The target was a phage associated protein from Neisseria, or possibly one domain of it.

Target sequence (residues given without a prefix): MIDGIVSGKLQLKPKMLKTRRGTDYLIAKMTVYGYAAGNLRAVEMNADVIAFDRKLCHDLMQYEQGSILSICGVIRPVDEEELGGRETVLKITAMRIVDGYIYGQAKGKGRLFRLTV

Starting antibody Fv (heavy chain H: and light chain L:, each numbered sequentially): VH: QVQLVQSGAEVKKPGSSVKVSCKASGGNLKIYTISWVRQAPGQGLEWMGGIFLFFDTTNYAQKFQGRVTITADESTSTAYMELSSLRSEDTAVYYCARGPGSERNPLRPFTLILGIWGQGTTVTVSS VL: QSALTQPASVSASPGQSITISCTGTSSDVGNLNYVSWYQQHPGKAPKLLIFDARKRPSGVSHRFSGSKSGNTASLTISGLQAEDEADYYCASIPEFFTLVFGTGTKVTVL

Here is the predicted structure of the unmutated complex.
Amino acid sequence: MIDGIVSGKLQLKPKMLKTRRGTDYLIAKMTVYGYAAGNLRAVEMNADVIAFDRKLCHDLMQYEQGSILSICGVIRPVDEEELGGRETVLKITAMRIVDGYIYGQAKGKGRLFRLTV
Amino acid sequence: QVQLVQSGAEVKKPGSSVKVSCKASGGNLKIYTISWVRQAPGQGLEWMGGIFLFFDTTNYAQKFQGRVTITADESTSTAYMELSSLRSEDTAVYYCARGPGSERNPLRPFTLILGIWGQGTTVTVSS
Amino acid sequence: QSALTQPASVSASPGQSITISCTGTSSDVGNLNYVSWYQQHPGKAPKLLIFDARKRPSGVSHRFSGSKSGNTASLTISGLQAEDEADYYCASIPEFFTLVFGTGTKVTVL
């Protein structure tokens, strides 16, 4: 379990859903690039994003398929076995959109982290 | 081991409704998306919609919005598709299908990989 | 929602290779890898051949391979055999929880 920032591209338009009790939440899928200190090229990984905060959900809905963004949240790498194959997927509980974050030089509040696979 | 078994063939009159069942054996229906796909004689495959009980959500293709209702009963592991206001062009084979599920990665079923298919149900609409 | 475009038919002799194209847009093929391919013999339900553009499920022959370039996904059948005579469909997701099939391709083994 990792607290951190990921940067990547939305694979699909984010979608609002409701729990059985009527509470809104948002799902998204991203291609994320692991950014490390220095000039190391990112590894591309699939990320499954869930957001529960109402303002965050609304803000994420303003993005489109193919949008580039950075999010801050709790990151859980999960090995998923399917159809005879295995893949590591990042499960992200999103907490915040990080404005202007680029590899180690984000304006504002971003923290750099390293993905180790 | 996991099978989807559909209800038998139906002959219906125009203006009526049909409800096709799809029973999943050997598994927890909740962690999968169940899709409905139809195929008219000599035609291609057409996704109608699906249900995903884990998120209590359904979605329908725009063409069928308003005429199709997809439901599921978790206790019997059975999904249903009801198509109303039937016309002769609704004559087709109706399939249910599902893909891999994951409680650990519950967004994966939304990408709609259809790995397991029912045997199909022929619905004939004629006067 | 528009169906993905496939050639209506392709034919070749046993042992040859064929490629079936599946052309969409940036929003359903170009920007993502959730393309799947299905084989359907007459009177039978479809069978999954390829998922995530190029992955094969367990039990699917290595003669089937998938690729994607730009807005076009491709299925290649190498070493064509008589049992490969069937209809083939691509599919993709233009948005969460929505599937769109291609127009279908009839493969004939000469």

All structures and outcomes here came from computational prediction, and real binding may differ.

The first candidate, H:S102R with H:N105T in CDR-H3, was a poorer predicted binder than the starting design. H:N105 had hydrogen-bonded to both D48 and E80, whereas the shorter threonine held only D48. The new arginine merely grazed E80, which apparently did not compensate.

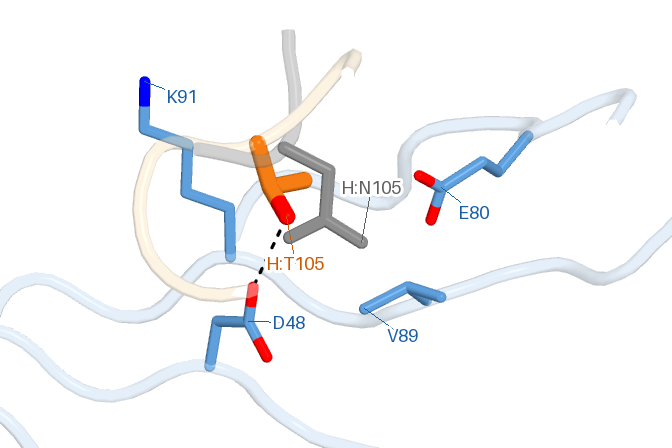
H:N105T near D48, E80 and K91, with the old side chain in gray, the new one in orange and target residues in blue. These views use one predicted model apiece and draw its polar contacts as dashes; a bond that most other predictions lack is treated as absent in the text.

L:Y34N in CDR-L1 with L:F96L in CDR-L3 left predicted binding about level. Asparagine kept the tyrosine's hydrogen bond to Q11 but gave up its packing against Q11 and K29. Leucine still lay against L12, K15 and I27, trading A28 and K29 for P14. The starting design remained the running best.

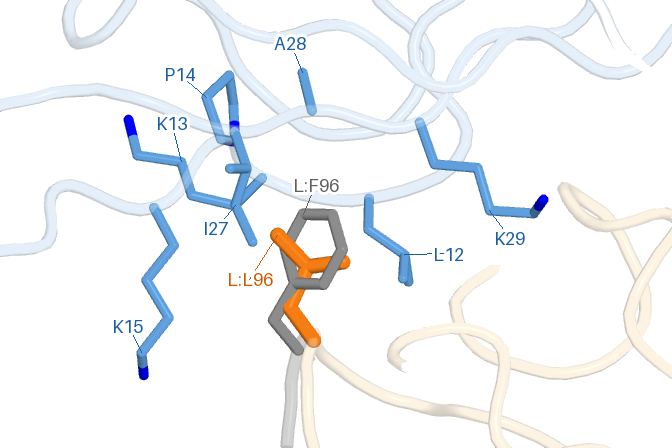
L:F96L among L12, P14, K15, I27, A28 and K29.

Combining L:S27R and L:N31R in CDR-L1 with L:P57F in CDR-L2 gave a predicted loss. The backbone hydrogen bond from L:S27 to Q65 disappeared, and both arginines only skimmed the target. Phenylalanine made fuller contact with L83 than proline had, but the set was not kept.

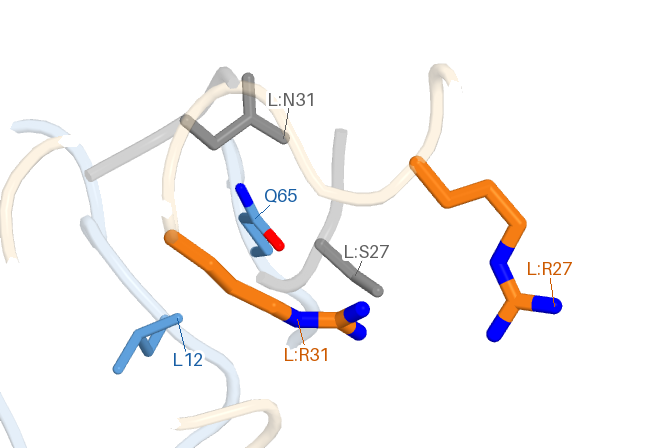
L:N31R and L:S27R near L12 and Q65, with the old binder overlaid on the new pose.

L:Y34S with L:F96L made no appreciable difference to predicted affinity and was set aside. The pose shifted, and serine lost the tyrosine's hydrogen bond and packing at Q11, while leucine again covered L12, P14, K15 and I27. New bonds from H:R98 and H:G101 to E82 may have offset the losses.

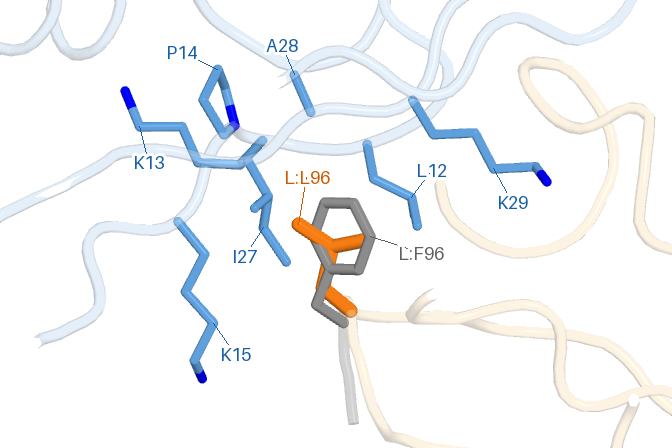
L:F96L beside the target stretches L12 to K15 and I27 to K29.

H:R108N in CDR-H3 with L:E95W in CDR-L3 was expected to reduce affinity sharply. The arginine had rested on E80 and formed a salt bridge with E82, while the glutamate had only brushed L12. Removing a positive charge from that acidic patch was a plausible cause, but the complex could not be modelled reliably, so the new contacts were unknown.

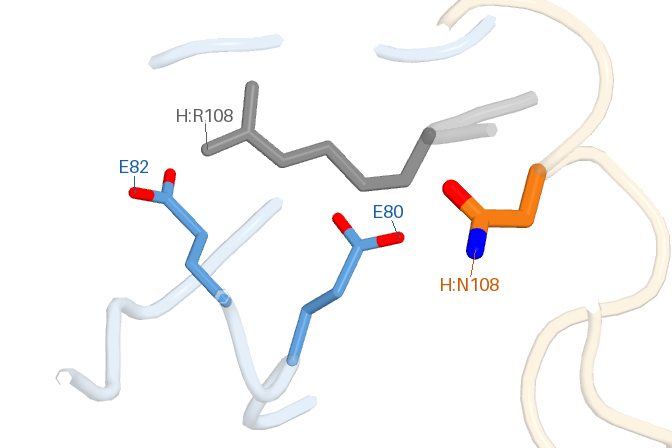
H:R108N with E80 and E82.

The CDR-H3 pair H:S102T and H:P106I produced a predicted loss. Position 102 had no consistent contact with either side chain, and isoleucine lost the proline's light touch on K91. These small differences explained little, although replacing a rigid proline may have loosened the loop.

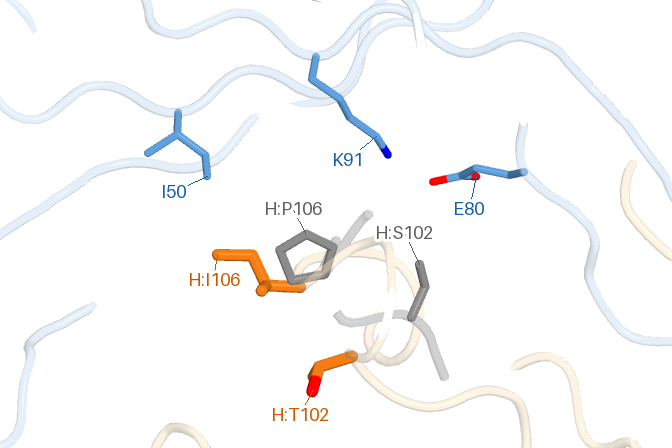
H:P106I and H:S102T with I50, E80 and K91.

The candidate carrying H:R104F in CDR-H3 and L:F51P in the framework was a much poorer predicted binder. The backbone hydrogen bond from position 104 to K91 gave way to a glancing contact. Proline still met L83, as phenylalanine had, but H:P100 lost its packing there. A framework proline could have distorted the support for nearby loops, though neither mutation was tested alone.

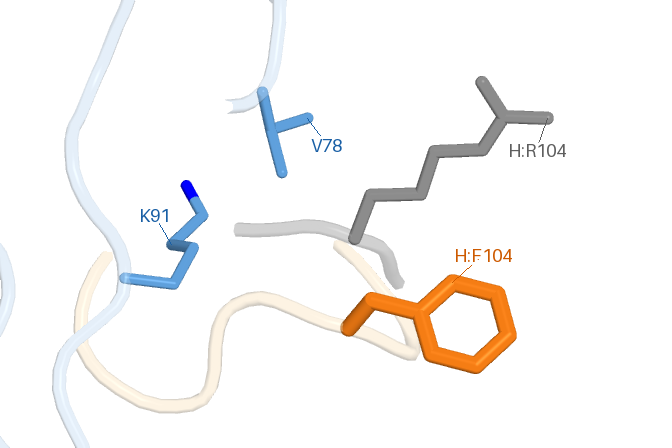
H:R104F near V78 and K91.

Together, H:R104P, H:R108N and H:T111S in CDR-H3 were expected to reduce affinity. The hydrogen bond to K91, the salt bridge to E82 and the threonine's packing on K29 all vanished, leaving only faint contacts from the asparagine. In the shifted pose, H:N105 and H:L107 also let go of D48, suggesting that much of the loop had lost its seating.

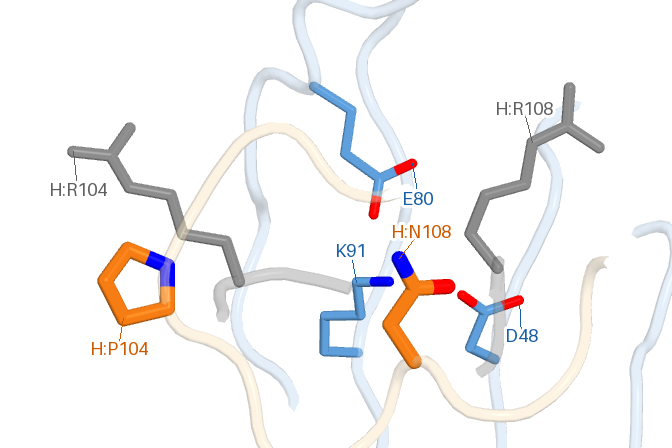
H:R108N and H:R104P near D48, E80 and K91, with the old binder superimposed on the new pose.

H:R104D, L:K55Y in CDR-L2 and L:F96L brought a predicted gain and became the running best. Aspartate exchanged the backbone bond to K91 for a salt bridge with R76. Tyrosine gave up the lysine's salt bridge to E87 and lay against R86 and E87, while leucine kept most of the phenylalanine's contacts. L:F96L had already appeared in neutral candidates, so the new charge pair was an attractive explanation, though an unproven one.

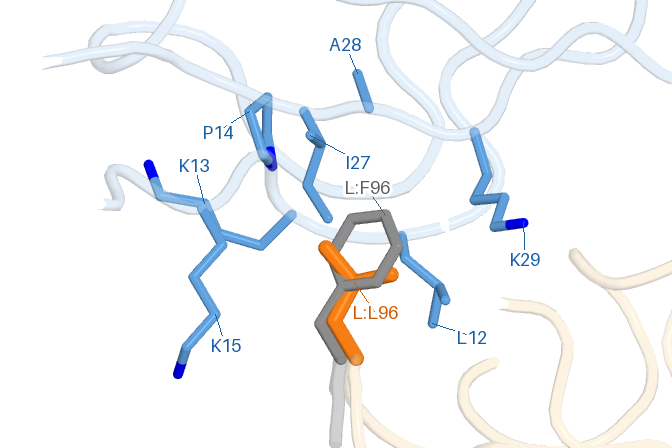
L:F96L with L12, K15, I27 and K29.

Adding H:K30E in CDR-H1 and L:Y55H resulted in a predicted loss. Glutamate removed a positive charge from beside R20 but found no lasting partner. The smaller histidine retained E87 and lost R86. The salt bridge between H:D104 and R76 also disappeared, which may have outweighed any relief of repulsion.

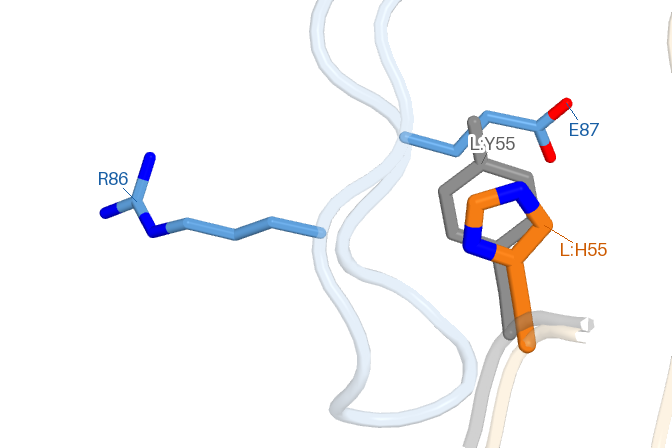
L:Y55H beside R86 and E87.

H:F52L with H:F54Y in CDR-H2 made a better predicted binder, and both were carried forward. Neither position engaged the target consistently before or after, so the effect was probably indirect. The pose moved, bringing H:F55 against I50 and letting H:D56 hydrogen-bond to the backbone of R20, while CDR-L1 gave up contacts with Q11 and Q65.

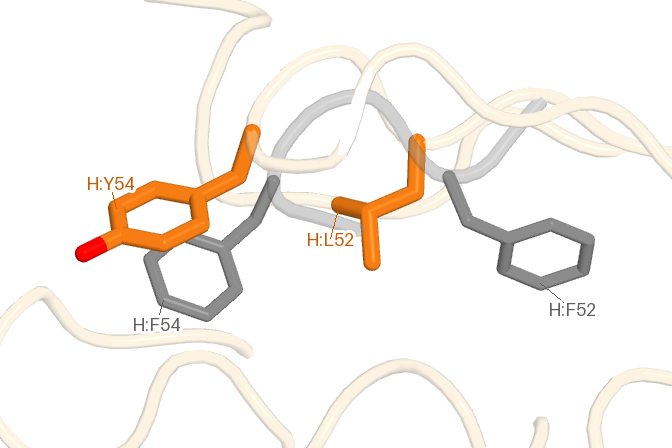
H:F52L and H:F54Y, with the old binder overlaid on the new pose and no target residue near enough to show.

The CDR-H3 combination H:G101R, H:N105M and H:R108N was a poorer predicted binder than the new running best. Arginine at 101 only brushed E82, as glycine had. Methionine could not reproduce the asparagine's hydrogen bonds to D48 and E80. H:N108 picked up D48, but the arginine's salt bridge, to E80 in this pose, was gone. The acidic patch again seemed to suit the original side chains at 105 and 108.

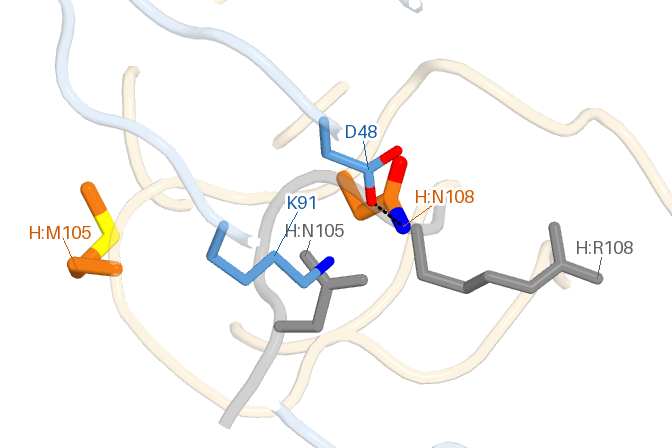
H:N105M and H:R108N near D48 and K91, with the old binder superimposed on the new pose.

A candidate with H:P100G in CDR-H3 and L:Y34F showed a large predicted loss. Proline had nestled against E82 and L83, whereas glycine hardly reached E82 and probably made the loop more flexible. Phenylalanine kept the packing on Q11 and K29 and added L12, but lacked the hydroxyl that bonded to Q11. The neutral L:Y34S candidate had also lacked that bond, which cast more suspicion on the glycine without isolating it.

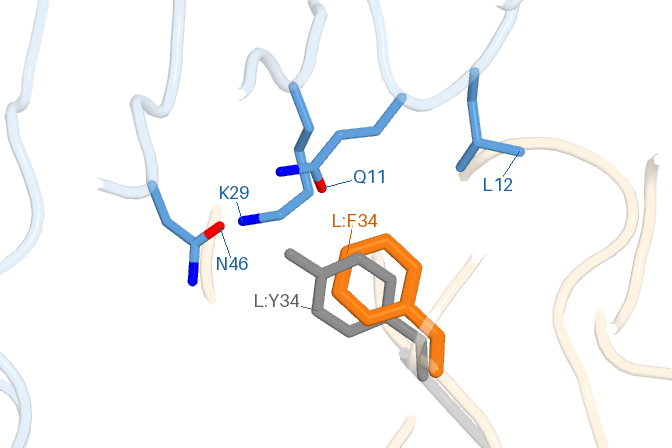
L:Y34F among Q11, L12, K29 and N46.

H:G115E in CDR-H3 with the reversion L:Y55K was expected to enhance affinity, and this candidate became the running best. The tyrosine had by then drifted out of steady contact, and lysine restored the salt bridge to E87. Glutamate reached L83 where glycine had offered nothing, presumably using the nonpolar part of its side chain. L:L48 also settled against L83. Either mutation could have contributed.

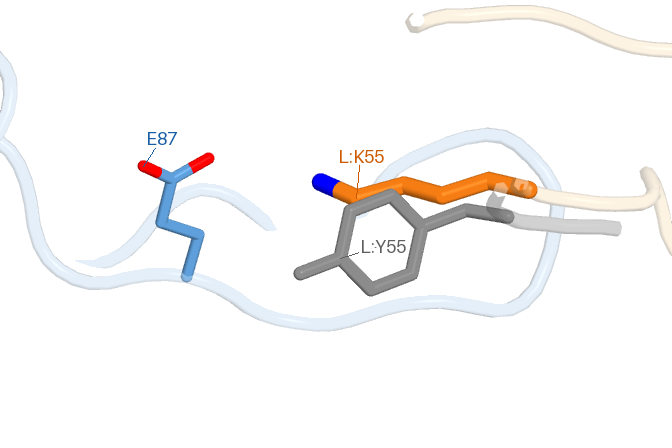
L:Y55K with E87.

L:P57R with L:I93L in CDR-L3 led to a predicted loss. Proline had sat against L83, which arginine scarcely met, while position 93 stayed at the edge of L12 with either side chain. Weaker cover of L83 may have mattered, as may a new approach of H:R108 to the similarly charged K29.

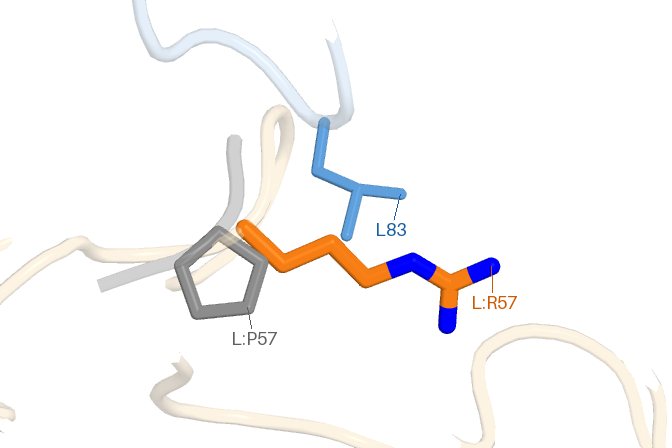
L:P57R beside L83.

H:L53Y in CDR-H2 with H:L107Y in CDR-H3 was expected to reduce affinity. Position 53 lost its slight contact with R20. At 107, tyrosine kept D48 and I50 but exchanged V49 for K91. H:F110 came away from Y25 and H:I113 from L83, so the larger rings may have disturbed the neighbouring fit.

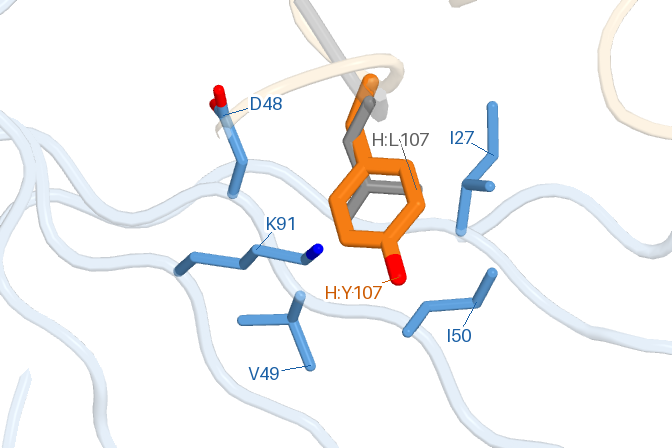
H:L107Y among I27, D48, V49, I50 and K91.

The best design overall carried H:F52L, H:F54Y, H:R104D, H:G115E and L:F96L, with L:K55 restored. It was a far better predicted binder than the start, and its interface was modelled with confidence.

Final sequence: VH: QVQLVQSGAEVKKPGSSVKVSCKASGGNLKIYTISWVRQAPGQGLEWMGGILLYFDTTNYAQKFQGRVTITADESTSTAYMELSSLRSEDTAVYYCARGPGSEDNPLRPFTLILEIWGQGTTVTVSS VL: QSALTQPASVSASPGQSITISCTGTSSDVGNLNYVSWYQQHPGKAPKLLIFDARKRPSGVSHRFSGSKSGNTASLTISGLQAEDEADYYCASIPELFTLVFGTGTKVTVL

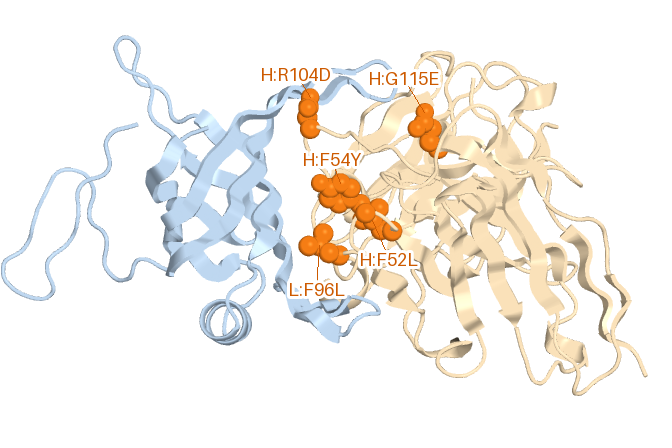
The whole final complex, with the target in pale blue, the binder in pale orange and side chains that differ from the start as orange spheres.

The predictions favored a binder that matched the target's charges locally: aspartate at H:104 for R76 and at H:56 for R20, arginine at H:108 for E80 and E82, lysine at L:55 for E87, and glutamate at L:95 for K15. Asparagine at H:105 suited the acidic pair D48 and E80 by hydrogen-bonding to both.

They also favored hydrophobic cover of the target's strands, with H:F55 on Y25 and I50, H:L107 on V49 and I50, H:F110 on L17, Y25 and I27, and L:L96 on L12 and I27. The loop residue L83 was enclosed by H:I113, H:E115, L:L48, L:F51 and L:P57, with H:P100 against the adjacent E82. Smaller polar residues at L:34 were tolerated alongside L:F96L.

The changes to avoid, on these predictions, were replacing H:N105 or H:R108, removing the prolines at H:100, H:106 or L:57, putting proline at L:51, enlarging H:L107, and adding arginines that found no firm partner. All mutations were tested in groups, so the preference at any one position remained an inference.